Side-chain substitutions in a minibinder designed against an actinomycete ester cyclase

The target is an ester cyclase from Actinomycetes, and the sequence used may represent a single domain of it. The binder is a helical miniprotein of 72 residues.

Target sequence: MDTEANKRTVRRVFEEAFTQGDLDVVDACLAPEAVDRHPFADDEPDFRAHLKGNIRMLRAALPDLAASVEDLVAEGDRVAARVHLTGTHTGAPLFGIAPTGSRVAVEQFHIVQCDEGARGVRHWAYVGVDQLAAQVAVTAAI

Starting binder sequence: MKFKKVTLEEVLEKLPEYAKNLLKGFYFLDEVVNDDADFSPKTYARILRRFFGGLGEPELAEKYIKFIEENR

The predicted pose of the binder on its target:
């Protein structure tokens, strides 16, 4: 088990797929059997497709989307990441709200379990959907 | 003494917004440990220190670590 390779896998997803829009990185960094664990919904059994869809949606709304990996801690086959996600809502509607130029900034916690090839197979995240939605909604209210 | 029964929602409503986010992050980490993403206690403490320290709350991290260790 190579904890430094596992950390690199997680960093690539945020820096290359989220920030730069390179969605092929999702297929390189996640195993085909990867599952997203959701506390609200049933597990997402095709995490690759789910994540690419989310990245497309976020980048369409936030053309300057950036995901900065601020902290990484790895042990065994697990990686924990703190991610600072930013953007400006100038693109497509988000949460049904038309763009107003609102700047968004949220902190996210991610945990990934990796296989022996340092590809993600299970993922849990606190992504701050409530905070992001509030930031998008609030700037028009003044 | 001291502890009246309150709900988590009542506690969260009284906290500043950034502290609510830190507390939600803590409950997320606890839920993930229960969902078989287990870290050793030493690594979990390191995660709490890095994450809350990175958000400007190193003393809150130490309080939670102490609480967890005393209630294990």
């Amino acid at each position: 088990m190579d904890t430094e390779a596992n950390k690199r896998t997680v960093r690539r997803v945020f820096e290359e797929a989220f920030t730069q829009g390179d969605l092929d990185v999702v297929d390189a960094c996640l195993a085909p059997e990867a599952v997203d664990r959701h506390p609200f919904a049933d597990d997402e059994p095709d995490f690759r497709a789910h994540l690419k869809g989310n990245i497309r949606m976020l980048r369409a709304a936030l053309p300057d989307l950036a995901a900065s990996v601020e902290d990484l801690v790895a042990e065994g086959d697990r990686v924990a990441a703190r991610v600072h996600l930013t953007g400006t809502h100038t693109g497509a509607p988000l949460f049904g709200i038309a763009p107003t130029g609102s700047r968004v900034a949220v902190e996210q916690f991610h945990i990934v379990q990796c296989d022996e090839g340092a590809r993600g197979v299970r993922h849990w995240a606190y992504v701050g959907v409530d905070q992001l939605a509030a930031q998008v909604a609030v700037t028009a209210a003044i | 003494m001291k502890f009246k029964k309150v709900t988590l929602e009542e506690v969260l409503e009284k906290l500043p917004e950034y502290a609510k986010n830190l507390l939600k992050g803590f409950y997320f980490l606890d839920e993930v440990v229960n969902d078989d993403a287990d870290f050793s206690p030493k690594t979990y403490a390191r995660i709490l220190r890095r994450f809350f320290g990175g958000l400007g709350e190193p003393e809150l991290a130490e309080k939670y670590i102490k609480f967890i260790e005393e209630n294990r």

The site lies mainly on the target's strands. Hydrophobic V73, A80, F109, I111, W124 and Y126 sit among charged R37, D71, E75, R78, R82 and E107, with loop and helix residues nearby. The binder meets this surface with helix 2, helix 3 and the loop between them.

All structures and outcomes described here are predictions from models, and none has been tested by experiment. Each candidate carries one substitution and is compared with the working design, the best obtained up to that point.

1. D35→N, in binder helix 2, is predicted to be strongly advantageous. The aspartate forms a salt bridge with target R37, whereas the neutral asparagine has no persistent partner. Binder D36 now pairs with R37 and also packs and hydrogen-bonds against target W124. Binder L29 gains target F109, although binder R50 loses its packing on target V73. Removing one of two adjacent negative charges may let the loop settle more favorably. This candidate becomes the working design.

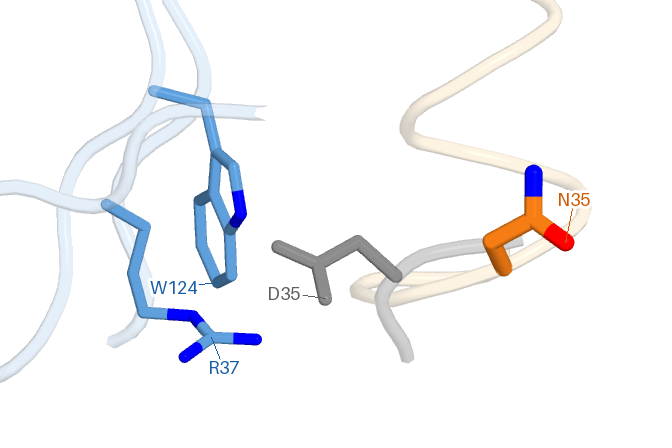
D35→N near target R37 and W124, with the old side chain in gray, the new one in orange and target residues in blue. Here and below, any dashes link polar atoms that lie close in one sampled model; the discussion ignores those that don't recur across predictions.

2. F39→E, in the binder loop, is predicted to be severely damaging. The phenylalanine rests against target E75, R78, A80 and I111, but with glutamate the binder has no reliable placement. A carboxylate is probably a poor replacement for a ring covering nonpolar surface, especially beside the acidic E75.

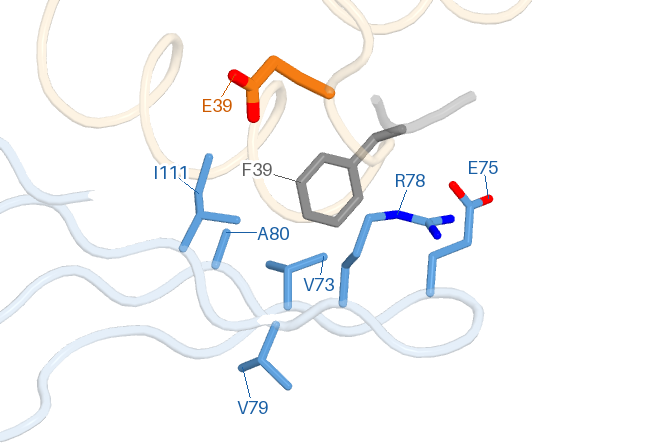
F39→E laid onto the working design's pose, with target E75, R78, A80 and I111.

3. With F51→Y, in binder helix 3, predicted affinity is much lower. The original ring lies across target D71, A80, A81, R82 and F109, and the tyrosine candidate cannot be positioned with confidence. Only a hydroxyl is added, which suggests that this spot lacks either room or a hydrogen-bonding partner for it.

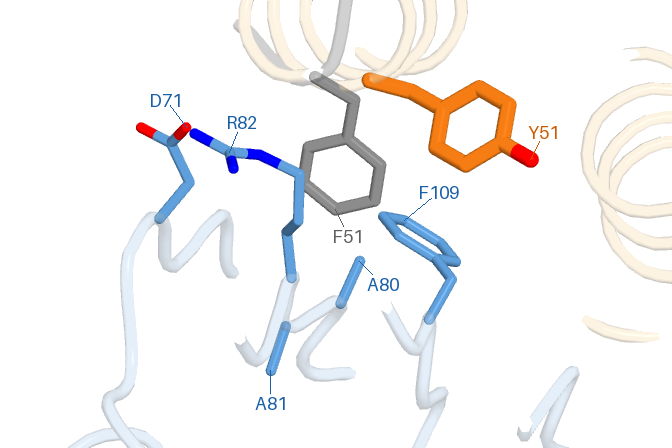
F51→Y with target D71, A80, A81, R82 and F109.

4. L55→V, further along helix 3, is predicted to be deleterious. Leucine reaches target R82, E107 and F109, while valine retains only E107, which binder L22 now also touches. The shorter side chain seems unable to span the patch, and its β-branching is generally less suited to a helix.

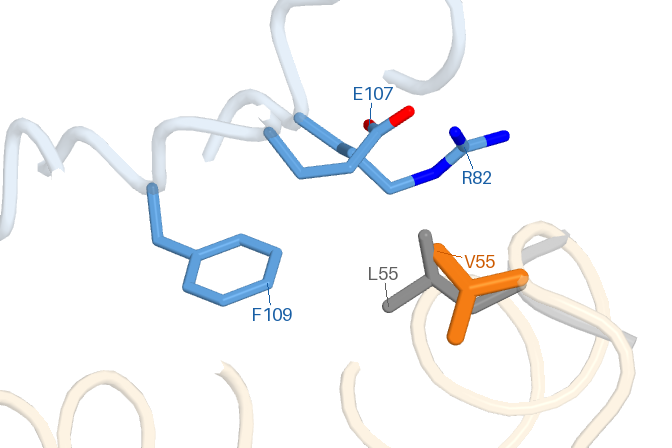
L55→V beside target R82, E107 and F109.

5. L29→W, in helix 2, is predicted to destabilize the complex. Tryptophan keeps the leucine's contacts with target F109 and I111 and adds H110. Despite some gains elsewhere, binder K24, F28 and V32 lose their packing on target Y126, W124 and I111, respectively. The bulky indole may make room for itself at the expense of the rest of its helix.

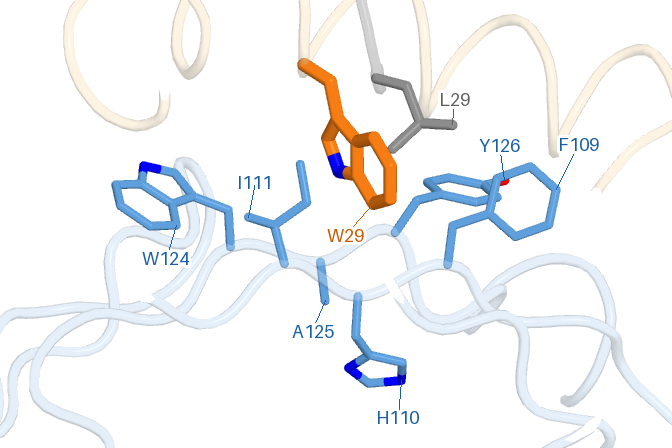
L29→W with target F109, H110, I111 and W124.

6. I47→F, in helix 3, is predicted to be highly deleterious. Isoleucine sits on target V73 and A80, whereas the phenylalanine candidate finds no well-defined binding mode. Both side chains are hydrophobic, so the likely difficulty is fitting a larger, rigid ring into a closely packed space.

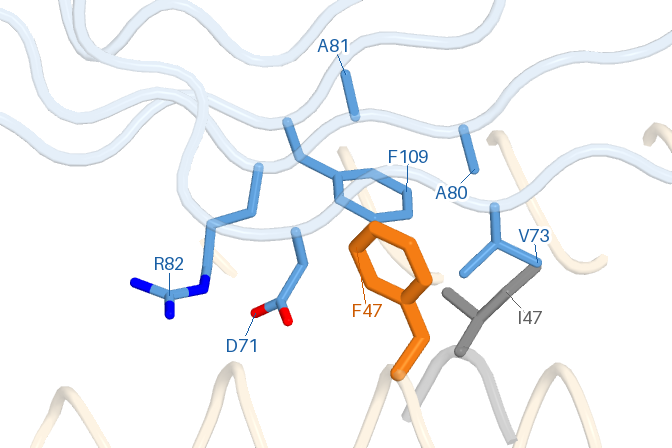
I47→F with target V73, A80 and nearby residues.

7. Predicted affinity falls sharply with L55→Q. Glutamine touches target E107 but gives up the leucine's contacts with R82 and F109. New contacts appear elsewhere, yet binder F28 leaves target W124 and binder V32 leaves target I111. The larger penalty than with valine suggests that nonpolar character matters here, even between charged target residues, whose side chains offer aliphatic stems for packing.

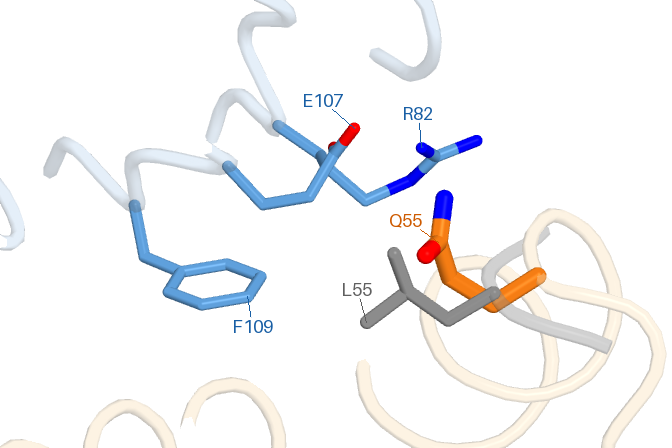
L55→Q beside target R82, E107 and F109.

8. D36→M, in the binder loop, is predicted to destabilize the complex substantially. Aspartate forms a salt bridge with target R37 and both packs against and hydrogen-bonds to W124; methionine merely grazes I111. Binder F28, L29 and V32 also lose packing contacts, which a new salt bridge between binder D38 and target R78 does not appear to offset. The carboxylate may help hold the adjoining helix in position.

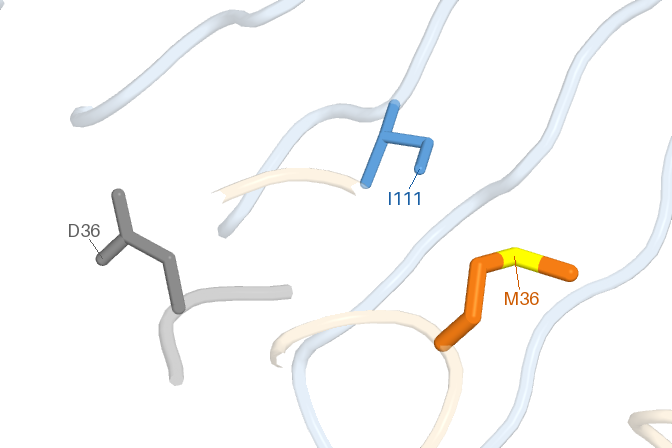
D36→M near target I111, with the previous binder laid onto the new pose.

9. For A37→M, at the next loop position, predicted affinity is lower. Alanine touches target W124, and methionine extends this to R78 and I111, while binder V32 loses its own contact with I111. The longer side chain may simply displace a neighbor from surface that is already well covered.

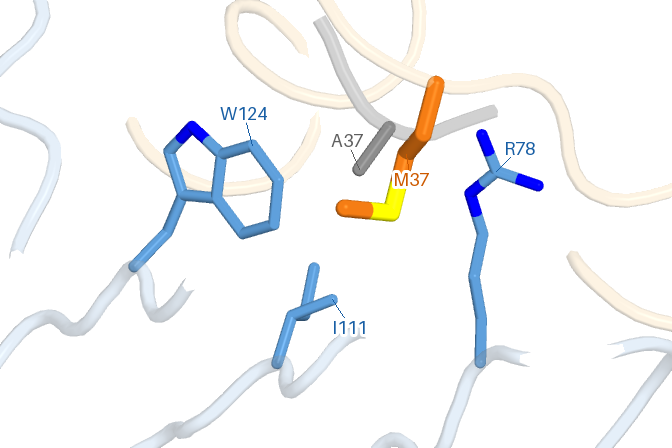
A37→M with target R78, I111 and W124.

10. D36→I is predicted to be very damaging. Isoleucine can reproduce neither the salt bridge to target R37 nor the hydrogen bond to W124, and the modelled placement of the binder becomes uncertain. As with methionine, hydrophobic bulk seems no substitute for these polar interactions.

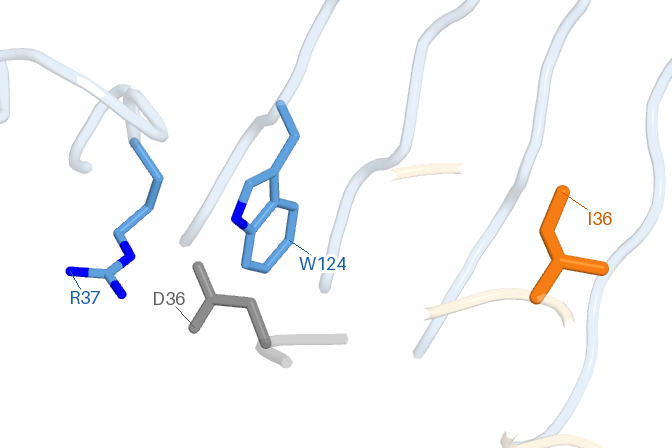
D36→I laid onto the working design's pose, near target R37 and W124.

11. D36→V gives a much lower predicted affinity. The binder adopts a different pose, in which valine only brushes target I111 and the aspartate's links to R37 and W124 are absent. Valine is close to aspartate in size, so the shared problem at this position is more plausibly lost polar chemistry than excess bulk.

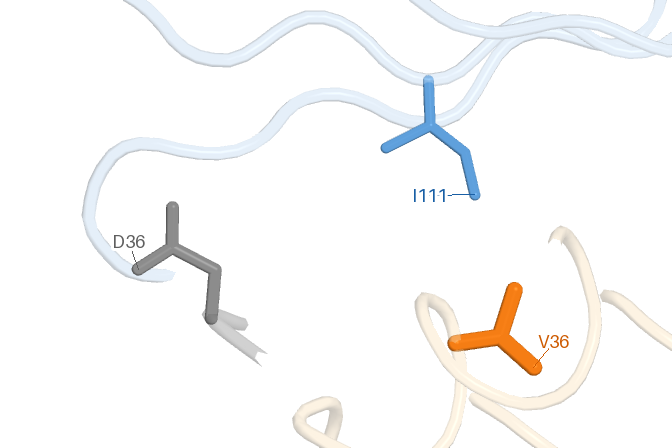
D36→V near target I111, with the previous binder laid onto the new pose.

12. F39→K is predicted to be strongly deleterious. Lysine could in principle pair with target E75, but no dependable arrangement replaces the ring's packing on E75, R78, A80 and I111. Since both charge signs fare badly, loss of the broad nonpolar ring is a likelier cause than any particular repulsion.

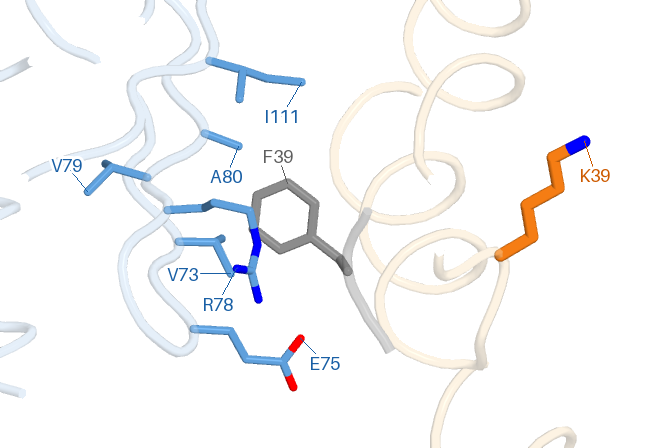
F39→K laid onto the working design's pose, with target E75, R78, A80 and I111.

13. L55→F is predicted to be damaging. Phenylalanine meets the same target residues as leucine, R82, E107 and F109, so the contacts do not explain the decline. Together with the valine and glutamine candidates, it suggests a preference for leucine's particular shape as well as its hydrophobicity.

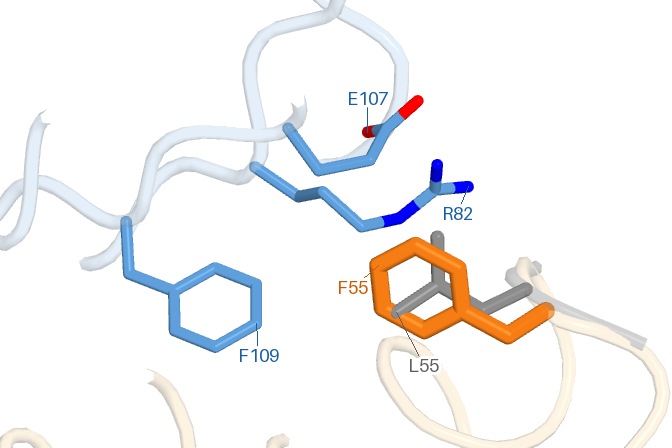
L55→F beside target R82, E107 and F109.

14. R50→Q, in helix 3, is predicted to be roughly neutral. In the working design, arginine only skims target D71, L72 and V73. Glutamine packs against D71, while binder N21 loses its packing on target Q131. The positive charge appears dispensable in this setting, but with no clear gain the working design retains arginine.

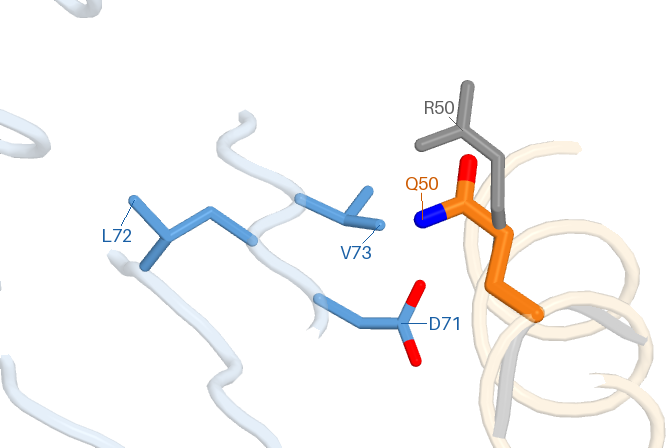
R50→Q with target D71, L72 and V73.

15. T43→K, in helix 3, is predicted to destabilize the complex severely. Threonine packs against target E75 and hydrogen-bonds to it, whereas the lysine candidate has no convincing docked position. Although its charge complements the glutamate, lysine is probably too long to replace a compact hydroxyl contact.

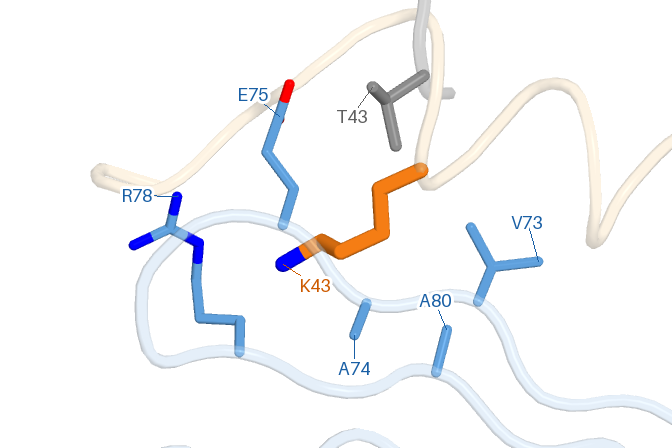
T43→K laid onto the working design's pose, with target V73, A74, E75 and R78.

16. With F39→V, predicted affinity drops steeply. The ring's contacts with target E75, R78, A80 and I111 give way to a complex that cannot be modelled reliably. Valine is nonpolar but small, so hydrophobicity alone seems insufficient, and the position probably needs the reach and flat face of phenylalanine.

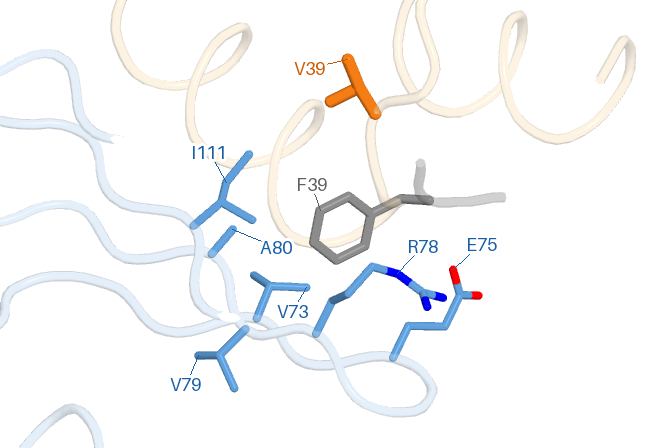
F39→V laid onto the working design's pose, with target E75, R78, A80 and I111.

17. R50→I is predicted to be deleterious. In place of the arginine's light contacts, isoleucine packs on target D71 and R82, and the pose shifts. Among other rearrangements, binder E17 approaches the like-charged target D130, while binder L29, A37 and D38 lose contacts with target F109, W124 and R78, respectively. Given that glutamine is tolerated, this position may suit a flexible polar side chain better than a branched hydrophobic one.

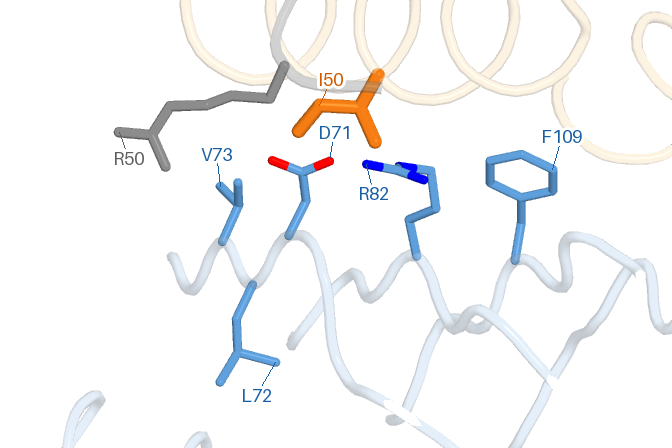
R50→I with target D71, L72, V73 and R82.

18. F26→L, in helix 2, is predicted to be beneficial. Phenylalanine packs against target F109, which leucine scarcely reaches, but binder N21 gains a hydrogen bond to target Q131. The smaller side chain may let the helix seat more comfortably, although the contacts alone do not establish the cause. This candidate becomes the working design, carrying both N35 and L26.

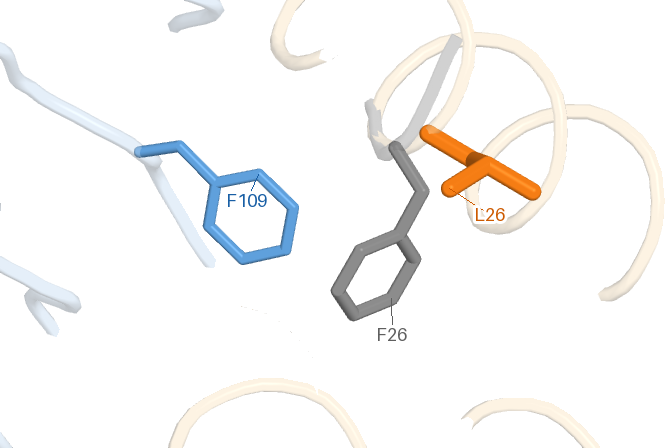
F26→L beside target F109.

19. T43→F lowers predicted affinity. The ring packs on target V73, A74 and E75 but cannot supply the threonine's hydrogen bond to E75. Binder R46 and G54 gain hydrogen bonds, yet binder F39 loses its packing on target E75, binder S40 its backbone bond to E75, and binder I47 its contact with target V73. As with lysine, a large side chain seems to disturb a closely fitted polar arrangement.

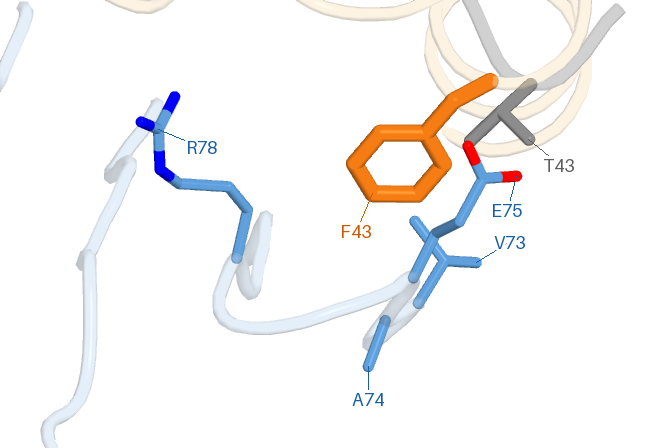
T43→F with target V73, A74, E75 and R78.

The best design overall is candidate 18, which combines D35→N and F26→L. Its interface is modelled with confidence, and its predicted affinity is much higher than that of the starting binder.

Final binder sequence: MKFKKVTLEEVLEKLPEYAKNLLKGLYFLDEVVNNDADFSPKTYARILRRFFGGLGEPELAEKYIKFIEENR

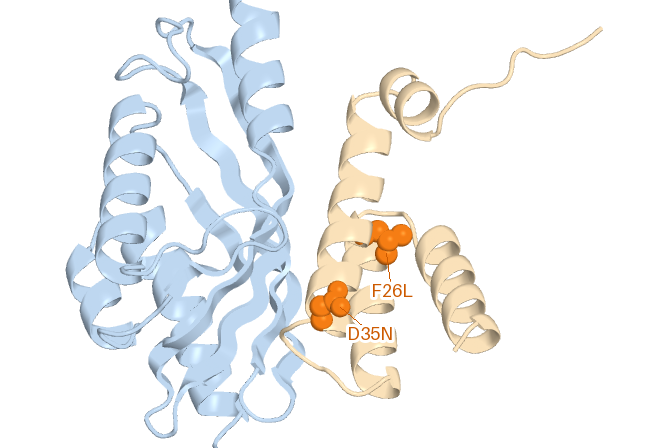
The final complex, with the target in pale blue, the binder in pale orange and side chains that differ from the start as orange spheres.

The predictions favor a binder that covers the target's strands with closely fitted nonpolar side chains. Binder position 39 prefers phenylalanine against target A80 and I111, and position 51 prefers it to tyrosine between target A80 and F109. Isoleucine at binder position 47 suits target V73 and A80, while leucines at 29 and 55 suit the surface around target F109. Binder F28 and V32 extend this packing to target W124, although neither is varied here.

The favored polar anchors are short: binder D36 against target R37 and W124, and binder T43, alongside S40, against target E75. Binder position 50 accepts arginine or glutamine, and position 37 does better with alanine than methionine. Asparagine is preferred to aspartate at binder position 35, and leucine to phenylalanine at 26, even though each makes less direct contact with the target.

The models argue against charged or small residues at binder position 39, hydrophobic residues at 36 and 50, and a polar or reshaped side chain at 55. They also disfavor added bulk at 29, 37, 43, 47 and 51, where a larger side chain either costs its neighbors their contacts or leaves the binder without a well-defined pose.